Designing a minibinder against a clostridial Rrf2 family protein

The target, an Rrf2 family protein from Clostridia: MKISTKGRYALEIVTDLAVHSDREHPESLKAVSLRRGLSEKYLERIVRELKTAGILNSSRGAKGGYWIEKSPESLTVKDTLRAVEGEMAPVECLTTVKECGIDCSKCPTRETWGVMWEIILQTMEDVTISDLVKRAMENAGSIKTEYGRMS

The starting minibinder, 63 residues long: MSAMDRMLIRMLRAKRREIAAEQRRLEANPTPKSRVGVIIWNYFRSKLSADLQRKVDEILAAN

A model of the two together, with the target as the first chain:
Amino acid sequence: MKISTKGRYALEIVTDLAVHSDREHPESLKAVSLRRGLSEKYLERIVRELKTAGILNSSRGAKGGYWIEKSPESLTVKDTLRAVEGEMAPVECLTTVKECGIDCSKCPTRETWGVMWEIILQTMEDVTISDLVKRAMENAGSIKTEYGRMS
Amino acid sequence: MSAMDRMLIRMLRAKRREIAAEQRRLEANPTPKSRVGVIIWNYFRSKLSADLQRKVDEILAAN
Repeated sequence: MKISTKGRYALEIVTDLAVHSDREHPESLKAVSLRRGLSEKYLERIVRELKTAGILNSSRGAKGGYWIEKSPESLTVKDTLRAVEGEMAPVECLTTVKECGIDCSKCPTRETWGVMWEIILQTMEDVTISDLVKRAMENAGSIKTEYGRMS
Repeated sequence: MSAMDRMLIRMLRAKRREIAAEQRRLEANPTPKSRVGVIIWNYFRSKLSADLQRKVDEILAAN
């Protein structure tokens, strides 16, 4: 499966904010940019789309910044990737749209690819941001202090 | 087992191989800045691979 670079970064940003921010302690884009290695310009684009989707929120002012608005325990990979849309391409077999654009409605192969795509979507629905946070913290001892704040 | 079932199994297995190859690629050459990203993606890809295999097993069990 191929997910766009934008989709990958969206998950990293949301996971980062789930760890480092809340409504009372918003996180700056500069801090996220430094931790994730993303330019602030690119980060602003992704964050804007995530905010439009209601996943993130922000406040202005000297203590302003961003936080995750939806609960990481209910926010899914699917929700996050869909928020930045167009970058969540179908499986590569479905990228042959030109071949299947007209005649594929009666093709057994098209139905089979639809089943595969449904499995992928279901898996994306099953994985929450909380799952990603837990995995990152449990299996990354050497990077735990850099990502998490547990001591 | 129907022709559709055989085609679906073949496609699911091919997709699992593709996912496994991508997982190996990411683990072999992680960028320093994306190490947490590698962990996140490897977890998701591993779960997806398991779900695809579960579907193959279901189809085989039904025949």

The site is mostly helical and takes in the target's N-terminus. The binder's first helix lies against target E111 to M116, while its second runs along target I119 to V127 and L132 to Y147 and also reaches I3, R8 and L11. Nothing here was measured: all structures and effects on binding are computed predictions. Each round mutates the incumbent, the best design so far, and is compared with it.

Problem: What does V36I do in the binder's second helix?

Solution: Predicted affinity rises, and V36I is carried forward. Valine touches target I143 and Y147; isoleucine keeps Y147 and meets A136 in place of I143. Binder M7 also gains contact with target P108. The extra carbon probably fills this nonpolar patch better.

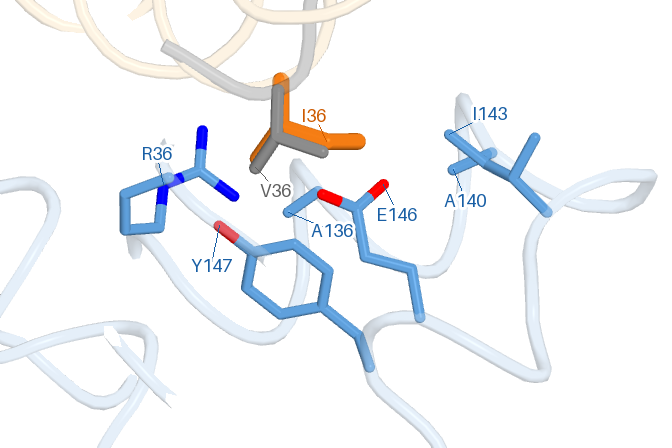
V36I near target A136, I143 and Y147, with the old side chain gray, the new one orange and target residues blue. Here and below, any dashes link polar atoms that lie close in one sampled model; the description keeps to bonds found in a majority of the models.

Problem: How does K15E fare in the first helix?

Solution: It ranks worse and is dropped. Lysine hydrogen-bonds to the backbone of target M1 and rests against M116, whereas glutamate only grazes M1. Binder M7 also loses target P108. A shorter, acidic side chain cannot donate that hydrogen bond, which may explain the decline.

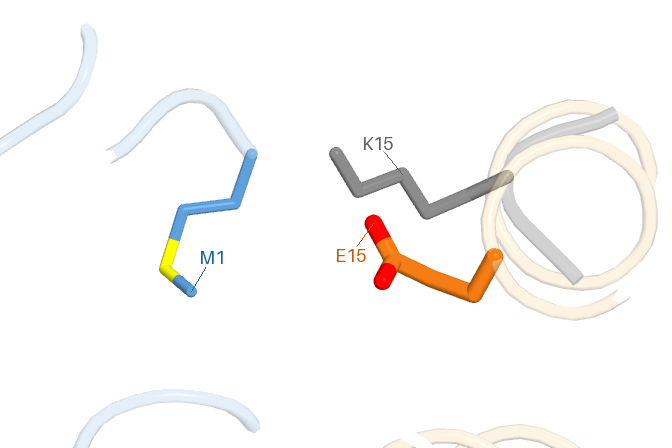
K15E beside target M1, with the old binder laid onto the new pose.

Problem: What follows from L26N+I40E, with a mutation in each helix?

Solution: The pair is far inferior by the score, and the binder cannot be placed reliably. Binder L26 has no steady target contact, while I40 sits against target L11, E12 and L132. Glutamate would bring negative charge beside E12 and the leucines, but this round cannot apportion the loss.

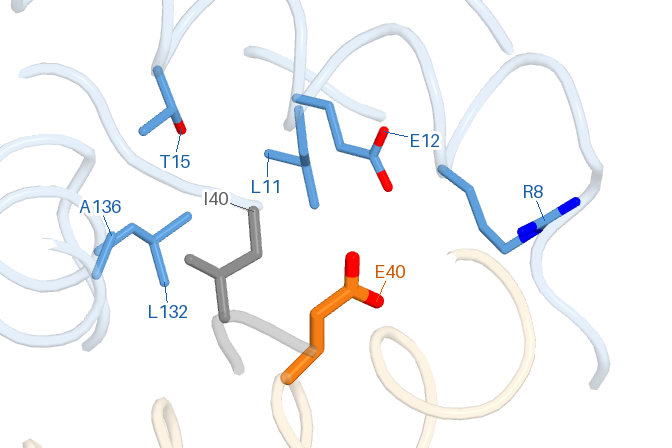
I40E on the earlier pose, near target L11, E12 and L132.

Problem: And L26N alone?

Solution: Predicted affinity falls sharply, leaving the binding mode uncertain. Contacts do not explain this, since the leucine has no steady partner on the target. Asparagine favors helices less than leucine does, so the binder's own fold may suffer.

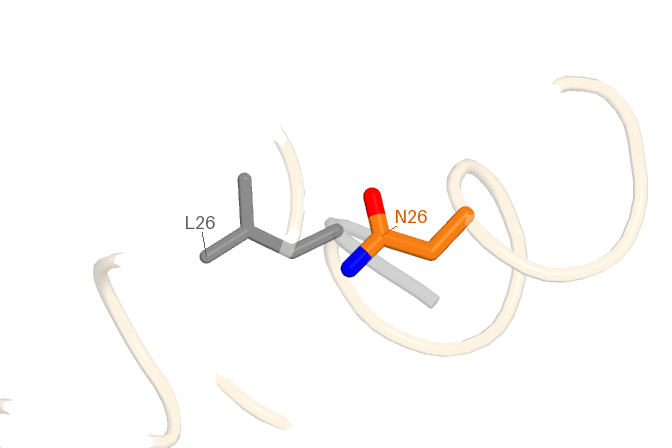
L26N on the earlier pose, with no target residue close enough to draw.

Problem: What comes of I40G+L52I, both in the second helix?

Solution: The variant ranks far worse and has no dependable placement. Glycine removes the side chain that meets target L11, E12 and L132, and it tends to loosen helices. Isoleucine changes the branching where binder L52 touches target I119. Either could contribute.

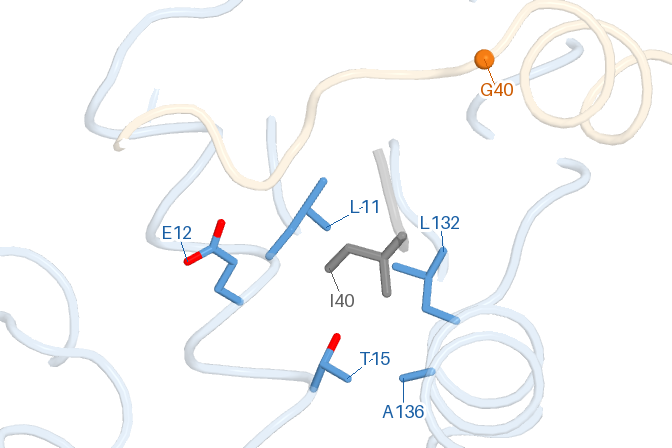
I40G on the earlier pose, near target L11, E12 and L132.

Problem: What does I40E do by itself?

Solution: It is predicted to destabilize the complex greatly, and no trustworthy pose emerges. Each half of L26N+I40E is therefore damaging alone. Losing nonpolar contact with target L11 and L132 while placing an acid beside E12 is a plausible cause.

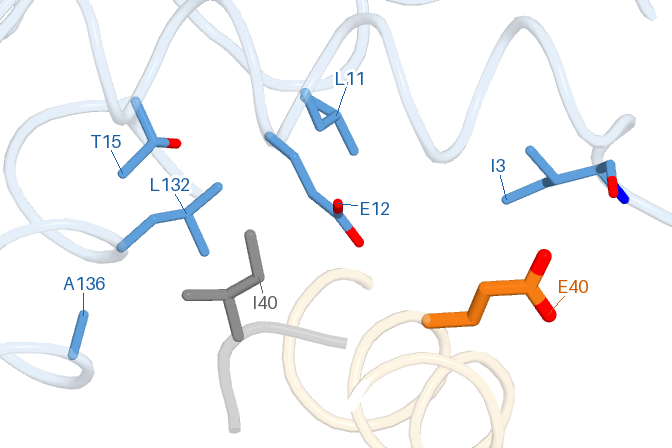
I40E on the earlier pose, among target L11, E12, T15 and L132.

Problem: How does the second helix take L52S?

Solution: Predicted affinity falls steeply, and the binder's position becomes unclear. Leucine lies against target I119, a hydrophobic partner that small, polar serine would probably leave uncovered.

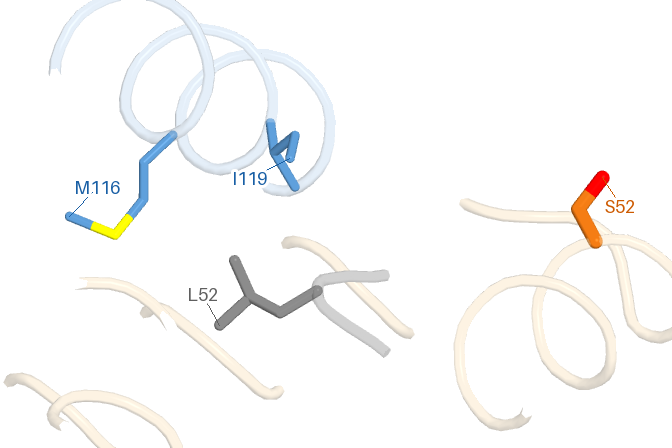
L52S on the earlier pose, near target M116 and I119.

Problem: What happens with I39M+Y43M, a helical turn apart?

Solution: The design is far inferior by the score. Binder position 39 keeps target N139 and trades R135 for I143. Position 43 keeps target V127, L132 and R135 and adds D131. Elsewhere, binder I40 exchanges target E12 for T15, and binder K33 loses target G37. These shifts do not readily explain so large a loss. Flexible methionines may fit less firmly, but neither mutation is isolated.

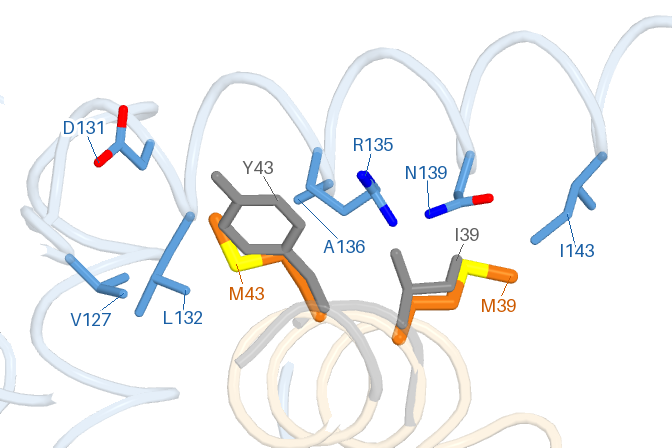
I39M+Y43M near target V127, D131, L132, R135, N139 and I143.

Problem: What is the effect of K47M in the second helix?

Solution: It ranks far worse, with no convincing pose. Lysine touches target T123 and forms a salt bridge with D126. Methionine retains a long side chain but no charge, which suggests that the charge matters beside this acidic residue.

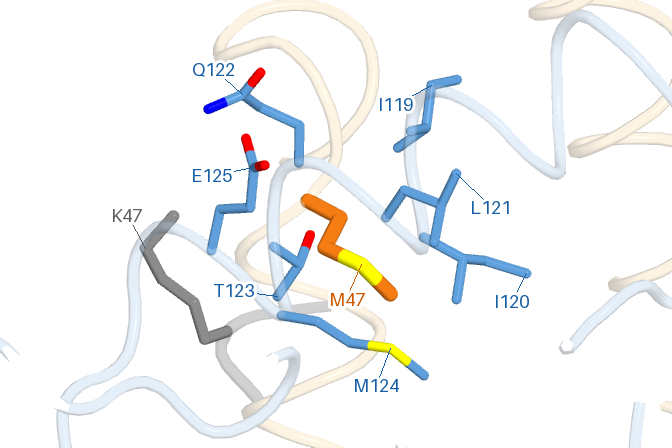
K47M on the earlier pose, near target Q122, T123 and M124.

Problem: How does an aromatic ring fare in I40Y?

Solution: Predicted affinity falls a long way, and the pose is unresolved. Tyrosine may be too bulky or polar for the spot isoleucine occupies against target L11, E12 and L132. Taken with I40E, this suggests that both shape and nonpolar character count.

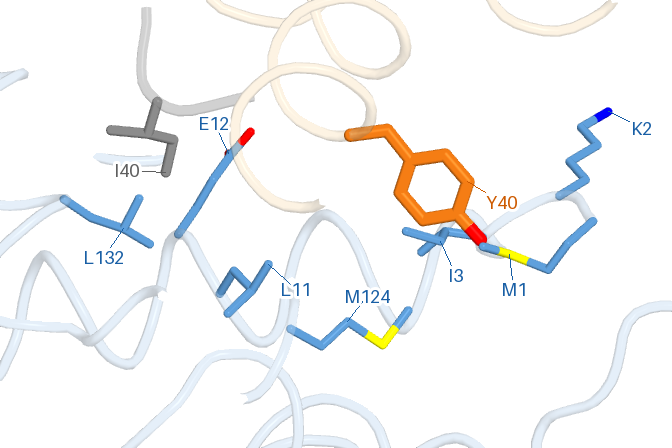
I40Y on the earlier pose, near target I3, L11, E12 and L132.

Problem: What about Y43E in the same helix?

Solution: The complex is predicted to be much less stable, and its arrangement is in doubt. Tyrosine lies against target V127, L132 and R135. Glutamate could in principle pair with R135, but it lacks the broad ring that probably covers this surface, as does the methionine tried earlier.

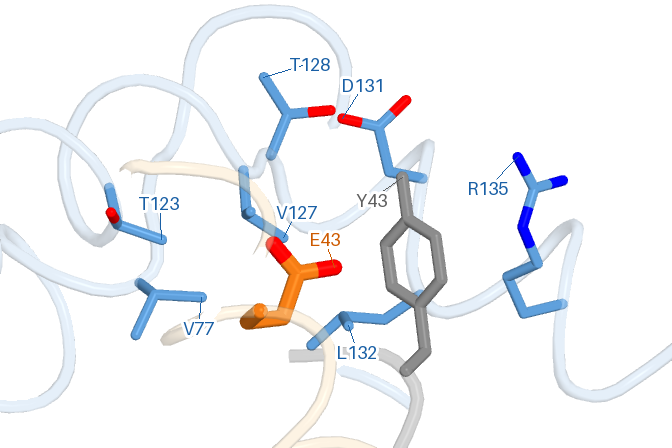
Y43E on the earlier pose, near target V127, L132 and R135.

Problem: Where does I36T lead?

Solution: It is far inferior by the score and yields no reliable pose. Isoleucine contacts target A136 and Y147. Threonine is shaped much like the original valine but carries a hydroxyl, so polarity on this nonpolar patch is a likely liability.

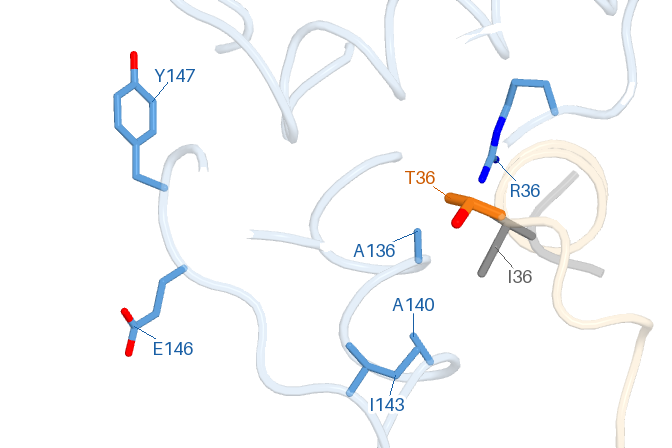
I36T near target A136, I143 and Y147.

Problem: What results from M7L+I40Y?

Solution: The pair ranks far worse, and the binder finds no clear position. Binder M7 touches target P108 and T112, while I40 meets target L11, E12 and L132. Because I40Y alone already causes a large loss, little can be learned about leucine at 7.

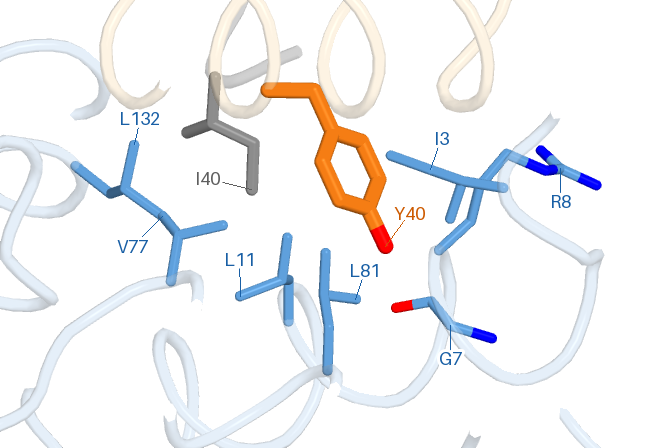
I40Y on the earlier pose, near target I3, R8, L11 and L132.

Problem: And M7R+I40Q?

Solution: Predicted affinity falls heavily, again without a credible pose. Arginine brings charge to the contact with target P108 and T112, and glutamine brings a polar amide toward target L11 and L132. The result fits a need for isoleucine's chemistry at 40, though the mutations cannot be separated.

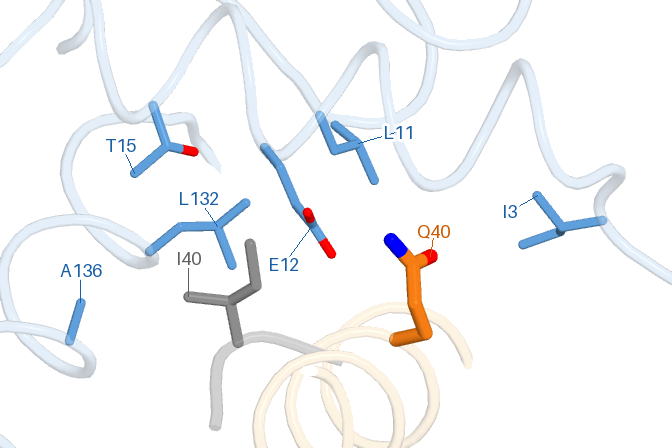
I40Q on the earlier pose, near target L11, E12 and L132.

Problem: What does M11Y do in the first helix?

Solution: It is predicted to destabilize the complex severely, leaving the pose unsettled. Binder M11 nestles against target T112 and W113. Methionine can bend to fit, whereas a rigid tyrosine ring may crowd these neighbors.

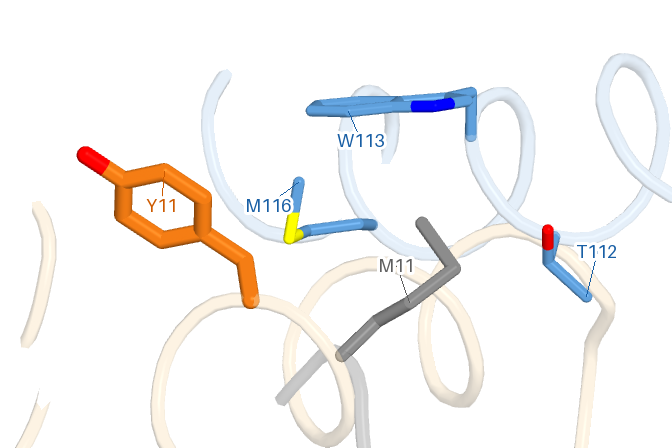
M11Y on the earlier pose, near target T112, W113 and M116.

Problem: How does M4F+W41N fare, with a mutation in each helix?

Solution: Predicted affinity rises, and both mutations join V36I in the new incumbent. Binder F4 keeps methionine's contacts with target E111 and T112 but loses P108. Binder N41 keeps target R8 and gives up tryptophan's contacts with I3 and L11. Elsewhere, binder E22 gains target K2, binder P32 gains target Y9, and binder S34 hydrogen-bonds to target R36, while binder K33 loses target G37. A smaller residue at 41 may let the binder settle differently, but neither mutation can be credited alone.

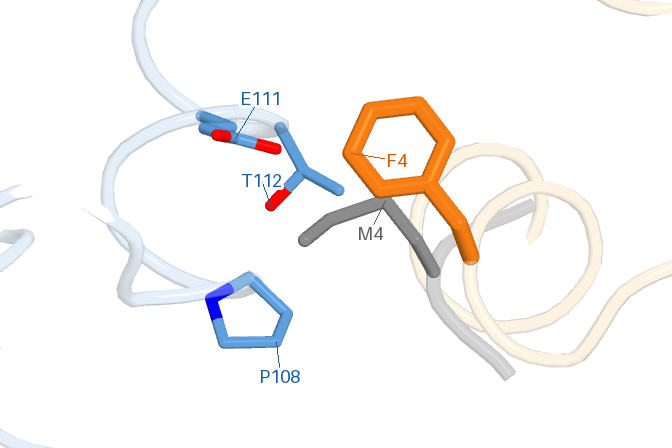
M4F near target P108, E111 and T112.

Problem: What comes of I36T+N41W?

Solution: The variant ranks far worse and cannot be positioned with confidence. In the incumbent, binder I36 touches target A136, I143 and E146, with a backbone hydrogen bond to E146, and binder N41 touches target R8. I36T was very damaging before and could account for this loss, so the effect of restoring tryptophan remains open.

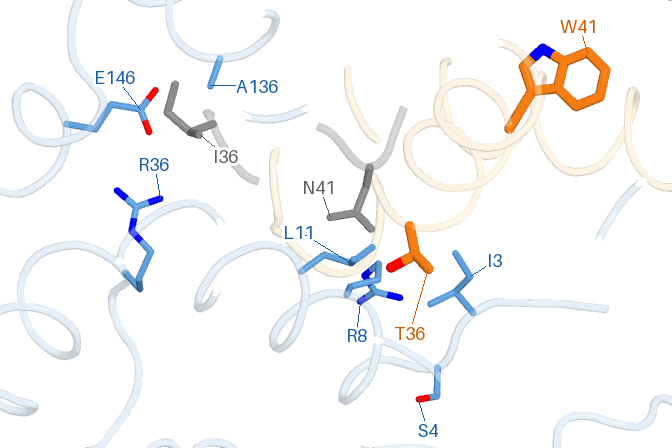
I36T+N41W on the earlier pose, near target R8, L11, A136 and E146.

The best design overall is M4F+V36I+W41N, which ranks far better than the start and has a confidently predicted interface.

Its sequence: MSAFDRMLIRMLRAKRREIAAEQRRLEANPTPKSRIGVIINNYFRSKLSADLQRKVDEILAAN

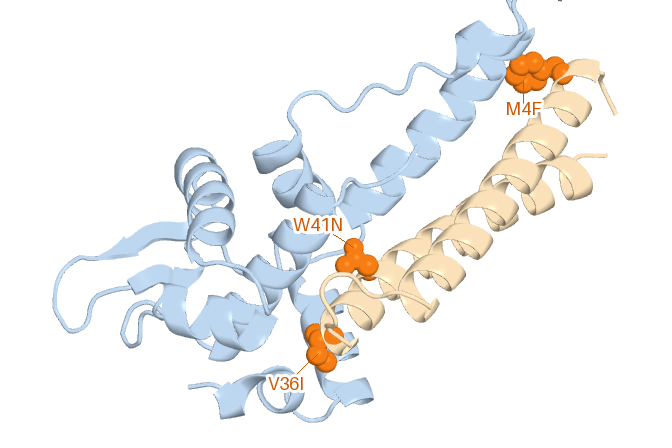
The final complex, with the target pale blue, the binder pale orange and side chains that differ from the start as orange spheres.

What does this target want from a binder? The predictions favor a largely nonpolar face on the second helix. Isoleucine suits binder position 36, beside target A136 and I143, and position 40, beside target T15 and L132. Tyrosine suits 43, against target L132 and R135, and leucine suits 52, against target I119. Binder F44 and L48 contact the region around target T123, though neither is tested by mutation.

On the first helix, the predictions favor flexible methionine at 11, against target T112 and W113, with binder F4, M7 and L8 extending the nonpolar face. F4 and N41 are supported only as a pair. Lysine is preferred to glutamate at 15 and to methionine at 47, although the final model lacks their earlier hydrogen bond and salt bridge. Leucine is worth keeping at 26, where it touches target R8 in the final model.

The changes to avoid, by these predictions, are small polar side chains at 36 or 52, acids at 15, 40 or 43, tyrosine at 11 or 40, asparagine at 26, loss of the charge at 47, and methionines at 39 and 43 together.